# An 80-residue minibinder against a CoA-binding protein

The starting design is a helical minibinder that rests against loops and helices of its target, a CoA-binding protein. All structures and binding effects described here are computed, and none has been measured.

Target sequence: MPTIAVVGAGPDRRKFSNKCVRAYLAAGWTVFPVHPTAETVEGIAVSKTIADIPVGKLDRVSVYLPPAVGVKAVEDLTVKPVGEVWLNPGADGPEVVAKAKELGLNVVQGCSIVDIGYSPAQFPEE

Starting design: MSEEVKRILKLAEKAAEKGDKEEFKKVFEQIPNKDIREALLSALDEGIKFIMREVYGVFAYYNEDLEDEIEEAYEEYLRR

Here is the predicted structure of the unmutated complex.
């Protein structure tokens, strides 16, 4: 079963980060929400950092962070093996992209929900 | 919105009016939340564009219970 961390995912179902959690659950992935203050997201216990995630590697990381947070946060993605790092619209500031590439991360700019064949519009906001 | 968040946002807006990196640094150094402080000081040092967008965005990210109020304040700031 493939594994994904959704970085910046909180409980607000109006947000694309929350919809991403629900999309990857529907696609049969093991989903790890990462958020500094949320305790649970869609019934999943939230990890505060990538290091706290209880698996040795991640097949995908999907990022929904403000660029100022994201520039530092991509450094945390080097603490364990990760496959693709998806920088979603709004999180893909040029400094974030540049830093992630400098660190040798496999960066993809785009919507990680659409990549697996879903649309954000199909996930209820309530 | 908490008085502390309101105060810091107001100070950041005044720093933006001056257009001076040193004024932003003085404001960011007084932010109590370490994660917010470090993110914004780092962003300032790295020359991230649109620093006020980052100020509002980072505060919203770490203050989830105030997110709607902070986003509304950002929209009001942009209308000025």
């Amino acid at each position: 079963m493939p594994t994904i961390a959704v970085v910046g995912a909180g409980p607000d179902r109006r947000k694309f980060s929350n919809k991403c959690v629900r999309a990857y659950l529907a696609a049969g992935w093991t989903v790890f929400p990462v958020h500094p203050t949320a305790e649970t997201v869609e019934g999943i216990a939230v990890s505060k950092t990538i290091a706290d995630i209880p698996v040795g590697k991640l097949d995908r990381v999907s990022v929904y962070l403000p660029p100022a947070v994201g520039v530092k946060a991509v450094e945390d993605l080097t603490v364990k093996p990760v496959g693709e790092v998806w920088l979603n619209p709004g999180a893909d500031g040029p400094e974030v992209v540049a830093k992630a590439k400098e660190l040798g991360l496999n960066v993809v700019q785009g919507c990680s929900i659409v990549d697996i064949g879903y649309s954000p519009a199909q996930f209820p906001e309530e | 919105m908490s008085e502390e968040v309101k105060r810091i946002l107001k100070l950041a807006e005044k720093a933006a009016e001056k257009g001076d990196k040193e004024e932003f640094k003085k404001v960011f150094e007084q932010i109590p939340n370490k994660d917010i402080r470090e993110a914004l000081l780092s962003a300032l040092d790295e020359g991230i564009k649109f620093i006020m967008r980052e100020v509002y965005g980072v505060f919203a990210y770490y203050n989830e219970d105030l997110e709607d109020e902070i986003e509304e304040a950002y929209e009001e700031y942009l209308r000025r």

Binder helix 4 lies at the centre of the interface. Its Tyr61 sits among target Gly8, Pro36, Leu65, Pro66 and Val69, with Tyr62 against target Pro36, Val58 against target Val69, and Glu54 against target Pro67 and Ala68. On one side, binder Ala43 and Ile48 meet target Ala68 and Glu95, respectively. On the other, acidic residues of binder helix 5 form salt bridges with target Arg14 and Lys15.

Each candidate carries a binder mutation and is compared with the parent sequence, the best design up to that point.

## The loop at position 48, helix 4 and helix 1

The first candidate, p.Ile48Val, scores level with the parent sequence and is not kept. Isoleucine in this binder loop rests against target Glu95, which the shorter valine only grazes. Nearby, binder Ala39 replaces Ala43 against target Ala68, and binder Glu54 comes close to the like-charged target Glu95. These shifts appear to have little net effect.

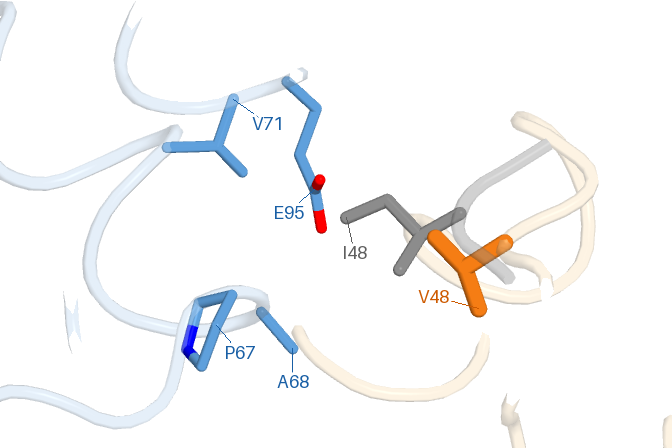
The p.Ile48Val site, with the old side chain in gray, the new one in orange, and target Pro67, Ala68, Val71 and Glu95 in blue. These views use one predicted model apiece and draw its polar contacts as dashes; only those that persist from model to model count as bonds in the text.

In helix 4, p.Tyr62Lys is predicted to weaken binding greatly. Tyrosine lies against target Pro36, whereas the lysine candidate cannot be placed reliably on the target. Aromatic faces pair well with proline rings, and a flexible, charged chain is probably a poor substitute.

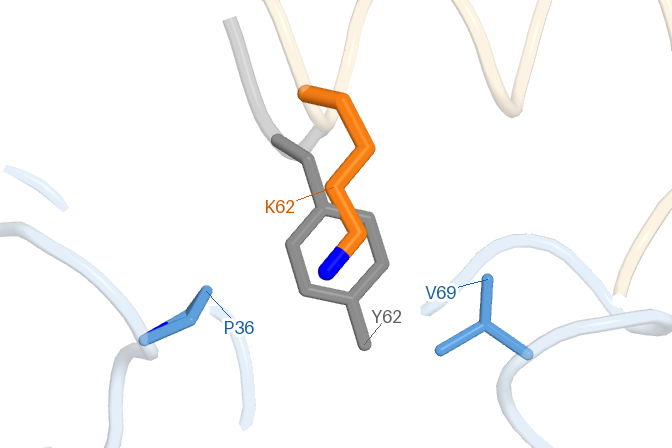
The p.Tyr62Lys mutation beside target Pro36 and Val69.

With p.Arg7Lys, predicted binding is essentially unchanged, and the parent sequence stays. This helix 1 position makes no lasting contact with the target as either residue, and the exchange preserves its positive charge.

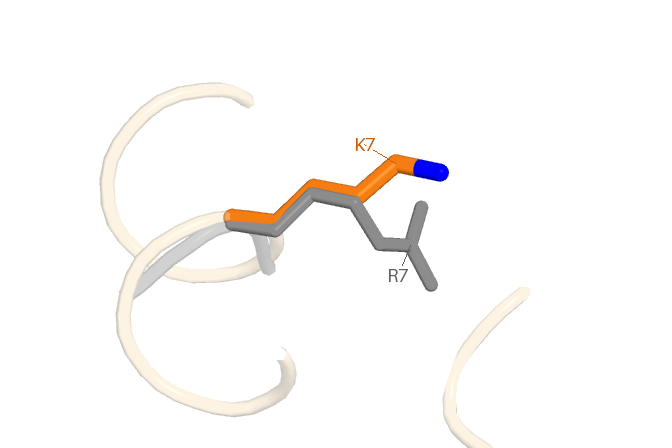
The p.Arg7Lys site, with no target residue near enough to draw.

Back in helix 4, p.Glu54Val scores far below the parent sequence. Glutamate fits against target Pro67 and Ala68 and forms a hydrogen bond to the Ala68 backbone. With valine, the binder's placement becomes uncertain. The short, nonpolar side chain cannot make that hydrogen bond, which may account for the loss.

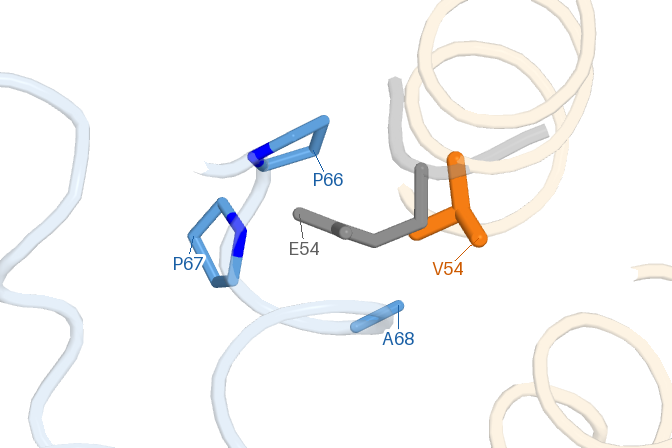
The p.Glu54Val mutation with target Pro66, Pro67 and Ala68.

## Helix 5 and the contact with target Ala68

The mutation p.Glu64Pro is predicted to strengthen binding and becomes part of the parent sequence. Glutamate at this helix 5 position touches target Pro11, while proline only brushes target Thr37, so the contacts do not explain the gain. Proline may stiffen the beginning of the helix, or it may help to remove a negative charge near target Asp12.

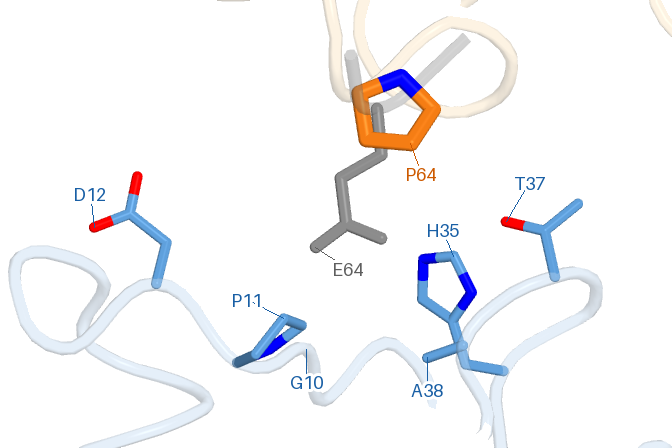
The p.Glu64Pro mutation among target residues including Pro11, Asp12, His35 and Thr37.

On this new background, p.Glu54Thr is predicted to bind worse. Threonine keeps just a glancing contact with target Ala68, without glutamate's hydrogen bond or its packing against target Pro67. Binder Ile48 also leaves target Glu95. New contacts do not make up the difference: binder Ala39 meets target Ala68, and target His35 gains packing from binder Pro64 and a backbone hydrogen bond with binder Tyr61. Although polar, threonine seems too short to do glutamate's job.

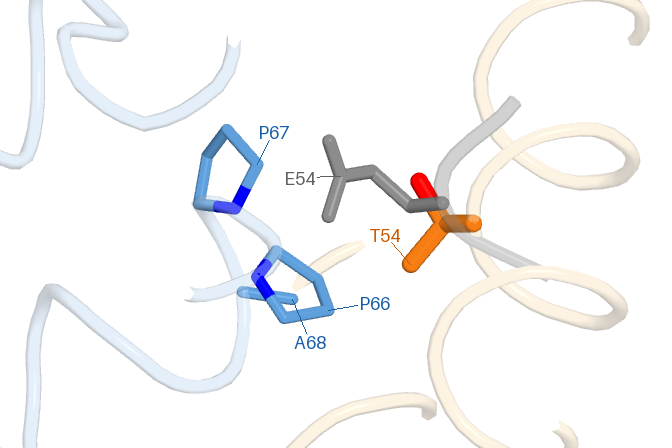
The p.Glu54Thr mutation facing target Pro66, Pro67 and Ala68.

At the same position, p.Glu54Pro is predicted to diminish binding sharply. Again the hydrogen bond disappears, target Ala68 is scarcely reached, and binder Ile48 loses target Glu95. Proline may also distort helix 4, since it lacks the backbone amide hydrogen used in helical bonding. Binder Glu54 stays.

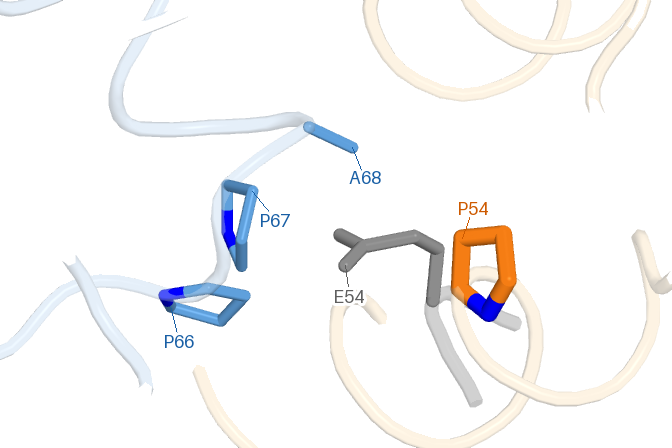
The p.Glu54Pro mutation next to target Pro66, Pro67 and Ala68.

## The binder loop opposite target Glu95

The p.Ile48Met candidate scores far above the parent sequence and replaces it. Where isoleucine meets only target Glu95, methionine keeps that contact and extends to target Pro67, Ala68 and Val71. Its longer, unbranched side chain probably covers a nonpolar patch that neither isoleucine nor valine can reach well.

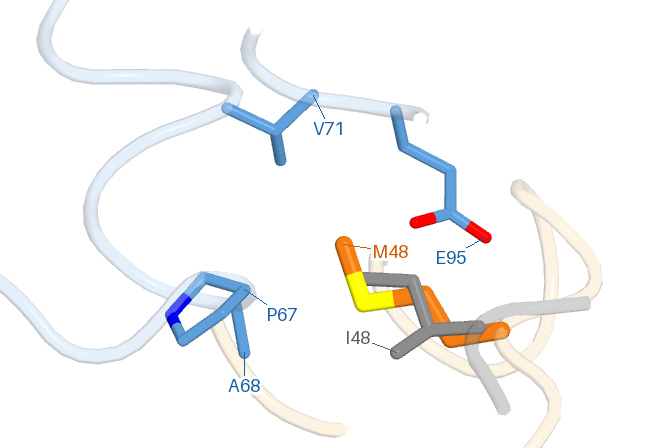
The p.Ile48Met mutation with target Pro67, Ala68, Val71 and Glu95.

## The aromatic pair on helix 4 and position 43 on helix 3

With binder Pro64 and Met48 in place, p.Tyr62Phe makes no appreciable difference to predicted binding, so tyrosine is retained. Phenylalanine lies against target Pro36 just as tyrosine does, suggesting that the ring matters and the hydroxyl adds little.

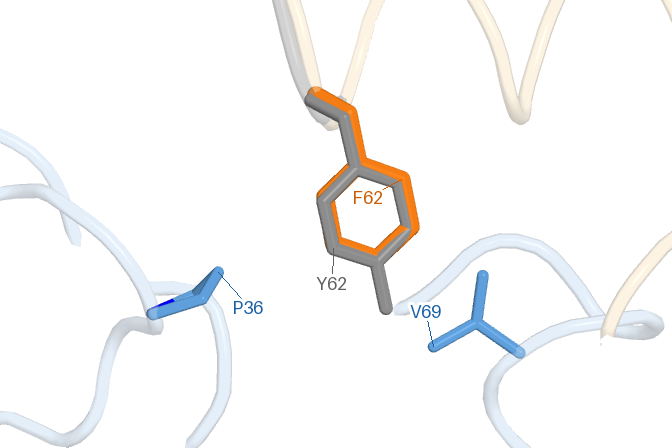
The p.Tyr62Phe mutation near target Pro36 and Val69.

One residue earlier, p.Tyr61Lys is predicted to bind far worse. In the parent sequence, this tyrosine nestles among target Gly8, His35, Pro36, Leu65, Pro66 and Val69. The lysine candidate yields no dependable bound arrangement. A likely reason is that it puts a charge into a largely nonpolar pocket while removing the ring that fills it.

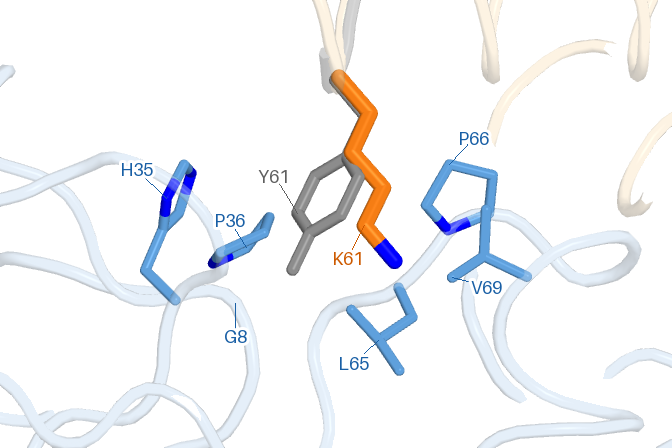
The p.Tyr61Lys variant laid onto the parent sequence's pose, with target Gly8, His35, Pro36, Leu65, Pro66 and Val69.

The p.Tyr62Val mutation is predicted to weaken binding severely. Valine gives up the ring's contact with target Pro36 and only skims target Thr37, apparently lacking the reach for the original interaction. A new contact between binder Ala39 and target Val69 does not compensate.

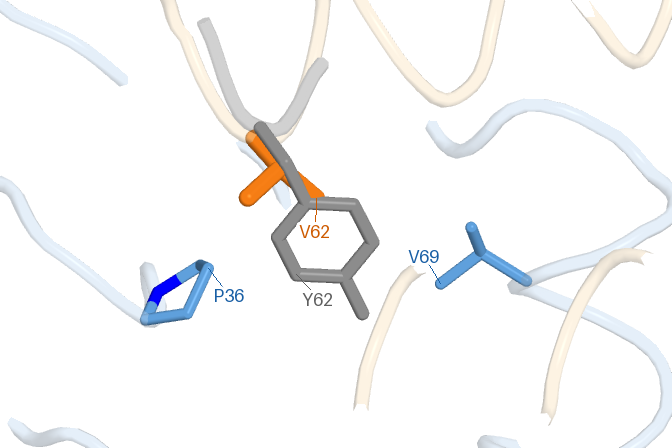
The p.Tyr62Val mutation alongside target Pro36 and Val69.

The candidate carrying p.Tyr62Leu scores far below the parent sequence. Leucine still meets target Pro36, so the contacts alone do not explain the drop. Set beside the phenylalanine result, it suggests that a flat aromatic face offers something a branched aliphatic chain cannot.

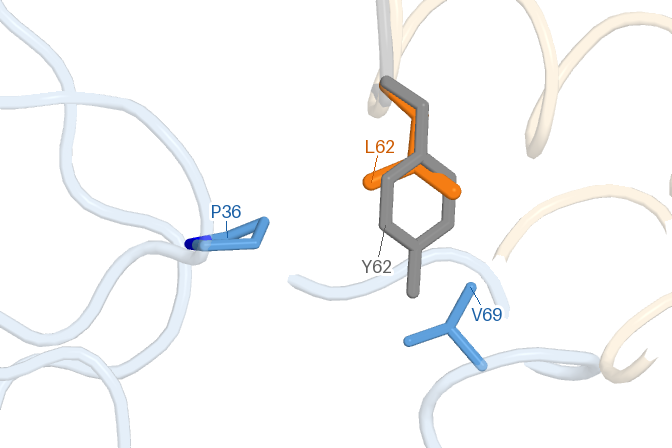
The p.Tyr62Leu mutation with target Pro36 and Val69.

In helix 3, p.Ala43Leu is predicted to diminish binding greatly. Alanine in the current parent sequence only grazes target Ala68, and leucine does no more. Meanwhile, binder Met48 loses its packing against target Val71, as does binder Glu54 against target Ala68. The extra bulk seems to disturb its neighbours without adding a useful contact.

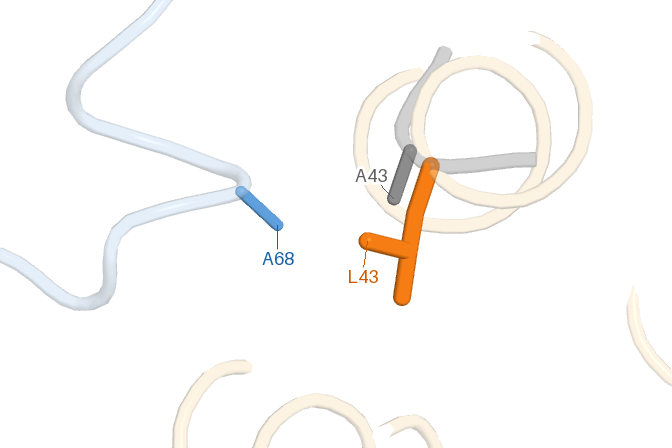
The p.Ala43Leu mutation beside target Ala68.

With p.Tyr62Trp, the design is predicted to bind much worse. Tryptophan preserves the contact with target Pro36, but binder Tyr61 loses target Gly8 and His35, and binder Met48 loses target Pro67. The double ring is probably too large to fit without shifting the binder. The parent sequence still carries only p.Glu64Pro and p.Ile48Met.

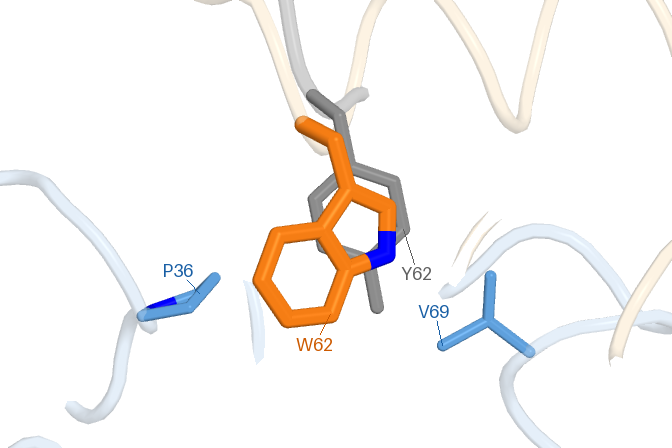
The p.Tyr62Trp mutation opposite target Pro36 and Val69.

## Around target Val71 and Val69

The helix 3 mutation p.Glu46Met is predicted to boost binding and is carried forward. Glutamate has no persistent contact with the target, whereas methionine settles against target Val71, which binder Met48 also touches. Replacing a charge with a flexible nonpolar chain plausibly widens the buried patch.

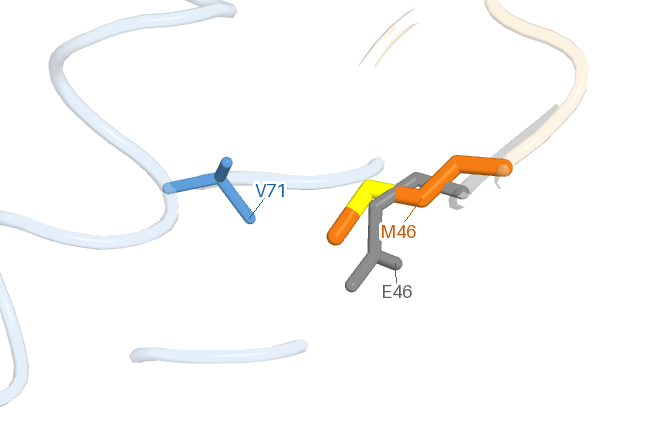
The p.Glu46Met mutation with target Val71.

In helix 4, p.Val58Phe scores far below the updated parent sequence, and valine stays. Valine fits against target Val69, while phenylalanine leaves the binder without a trustworthy modelled position. There is probably too little room for a ring at this central site.

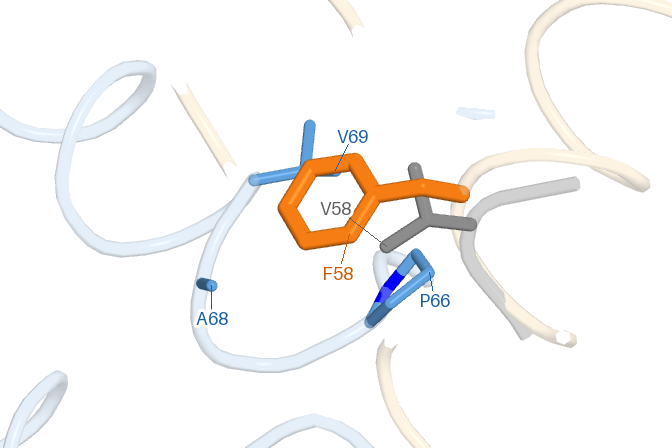
The p.Val58Phe mutation near target Pro66, Ala68 and Val69.

## The whole interface

The best design combines p.Glu46Met, p.Ile48Met and p.Glu64Pro. It is predicted to bind far better than the starting design, and its interface is modelled with confidence.

Final sequence: MSEEVKRILKLAEKAAEKGDKEEFKKVFEQIPNKDIREALLSALDMGMKFIMREVYGVFAYYNPDLEDEIEEAYEEYLRR

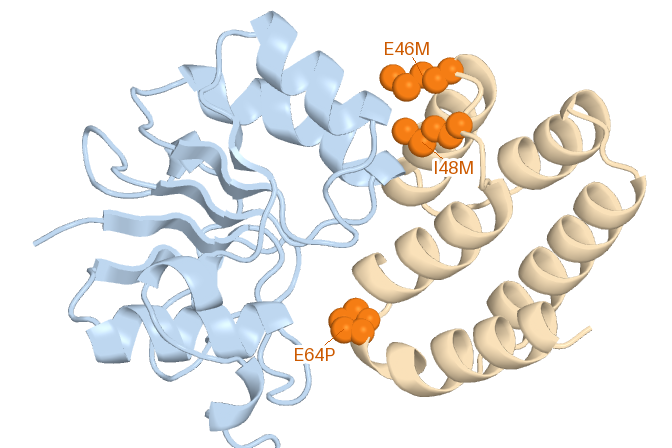
The final complex, with the target in pale blue, the binder in pale orange, and side chains that differ from the start as orange spheres.

The predictions favor a binder anchored by helix 4: Tyr61 in the pocket between target loops, a compact Val58 against target Val69, and Glu54 reaching the backbone of target Ala68. Binder position 62 does best with a single aromatic ring, tyrosine or phenylalanine, against target Pro36.

Around this core, they favor long, flexible nonpolar side chains such as methionine at binder positions 46 and 48, next to target Val71, along with a small residue at 43 and proline at 64. Binder Glu67 and Glu71 keep their salt bridges to target Lys15, as does binder Asp68 to target Arg14, though no candidate tests their contribution.

The predictions argue against lysine at binder positions 61 or 62, aliphatic or oversized replacements at 62, short side chains that give up the hydrogen bond at 54, and added bulk at 43 or 58.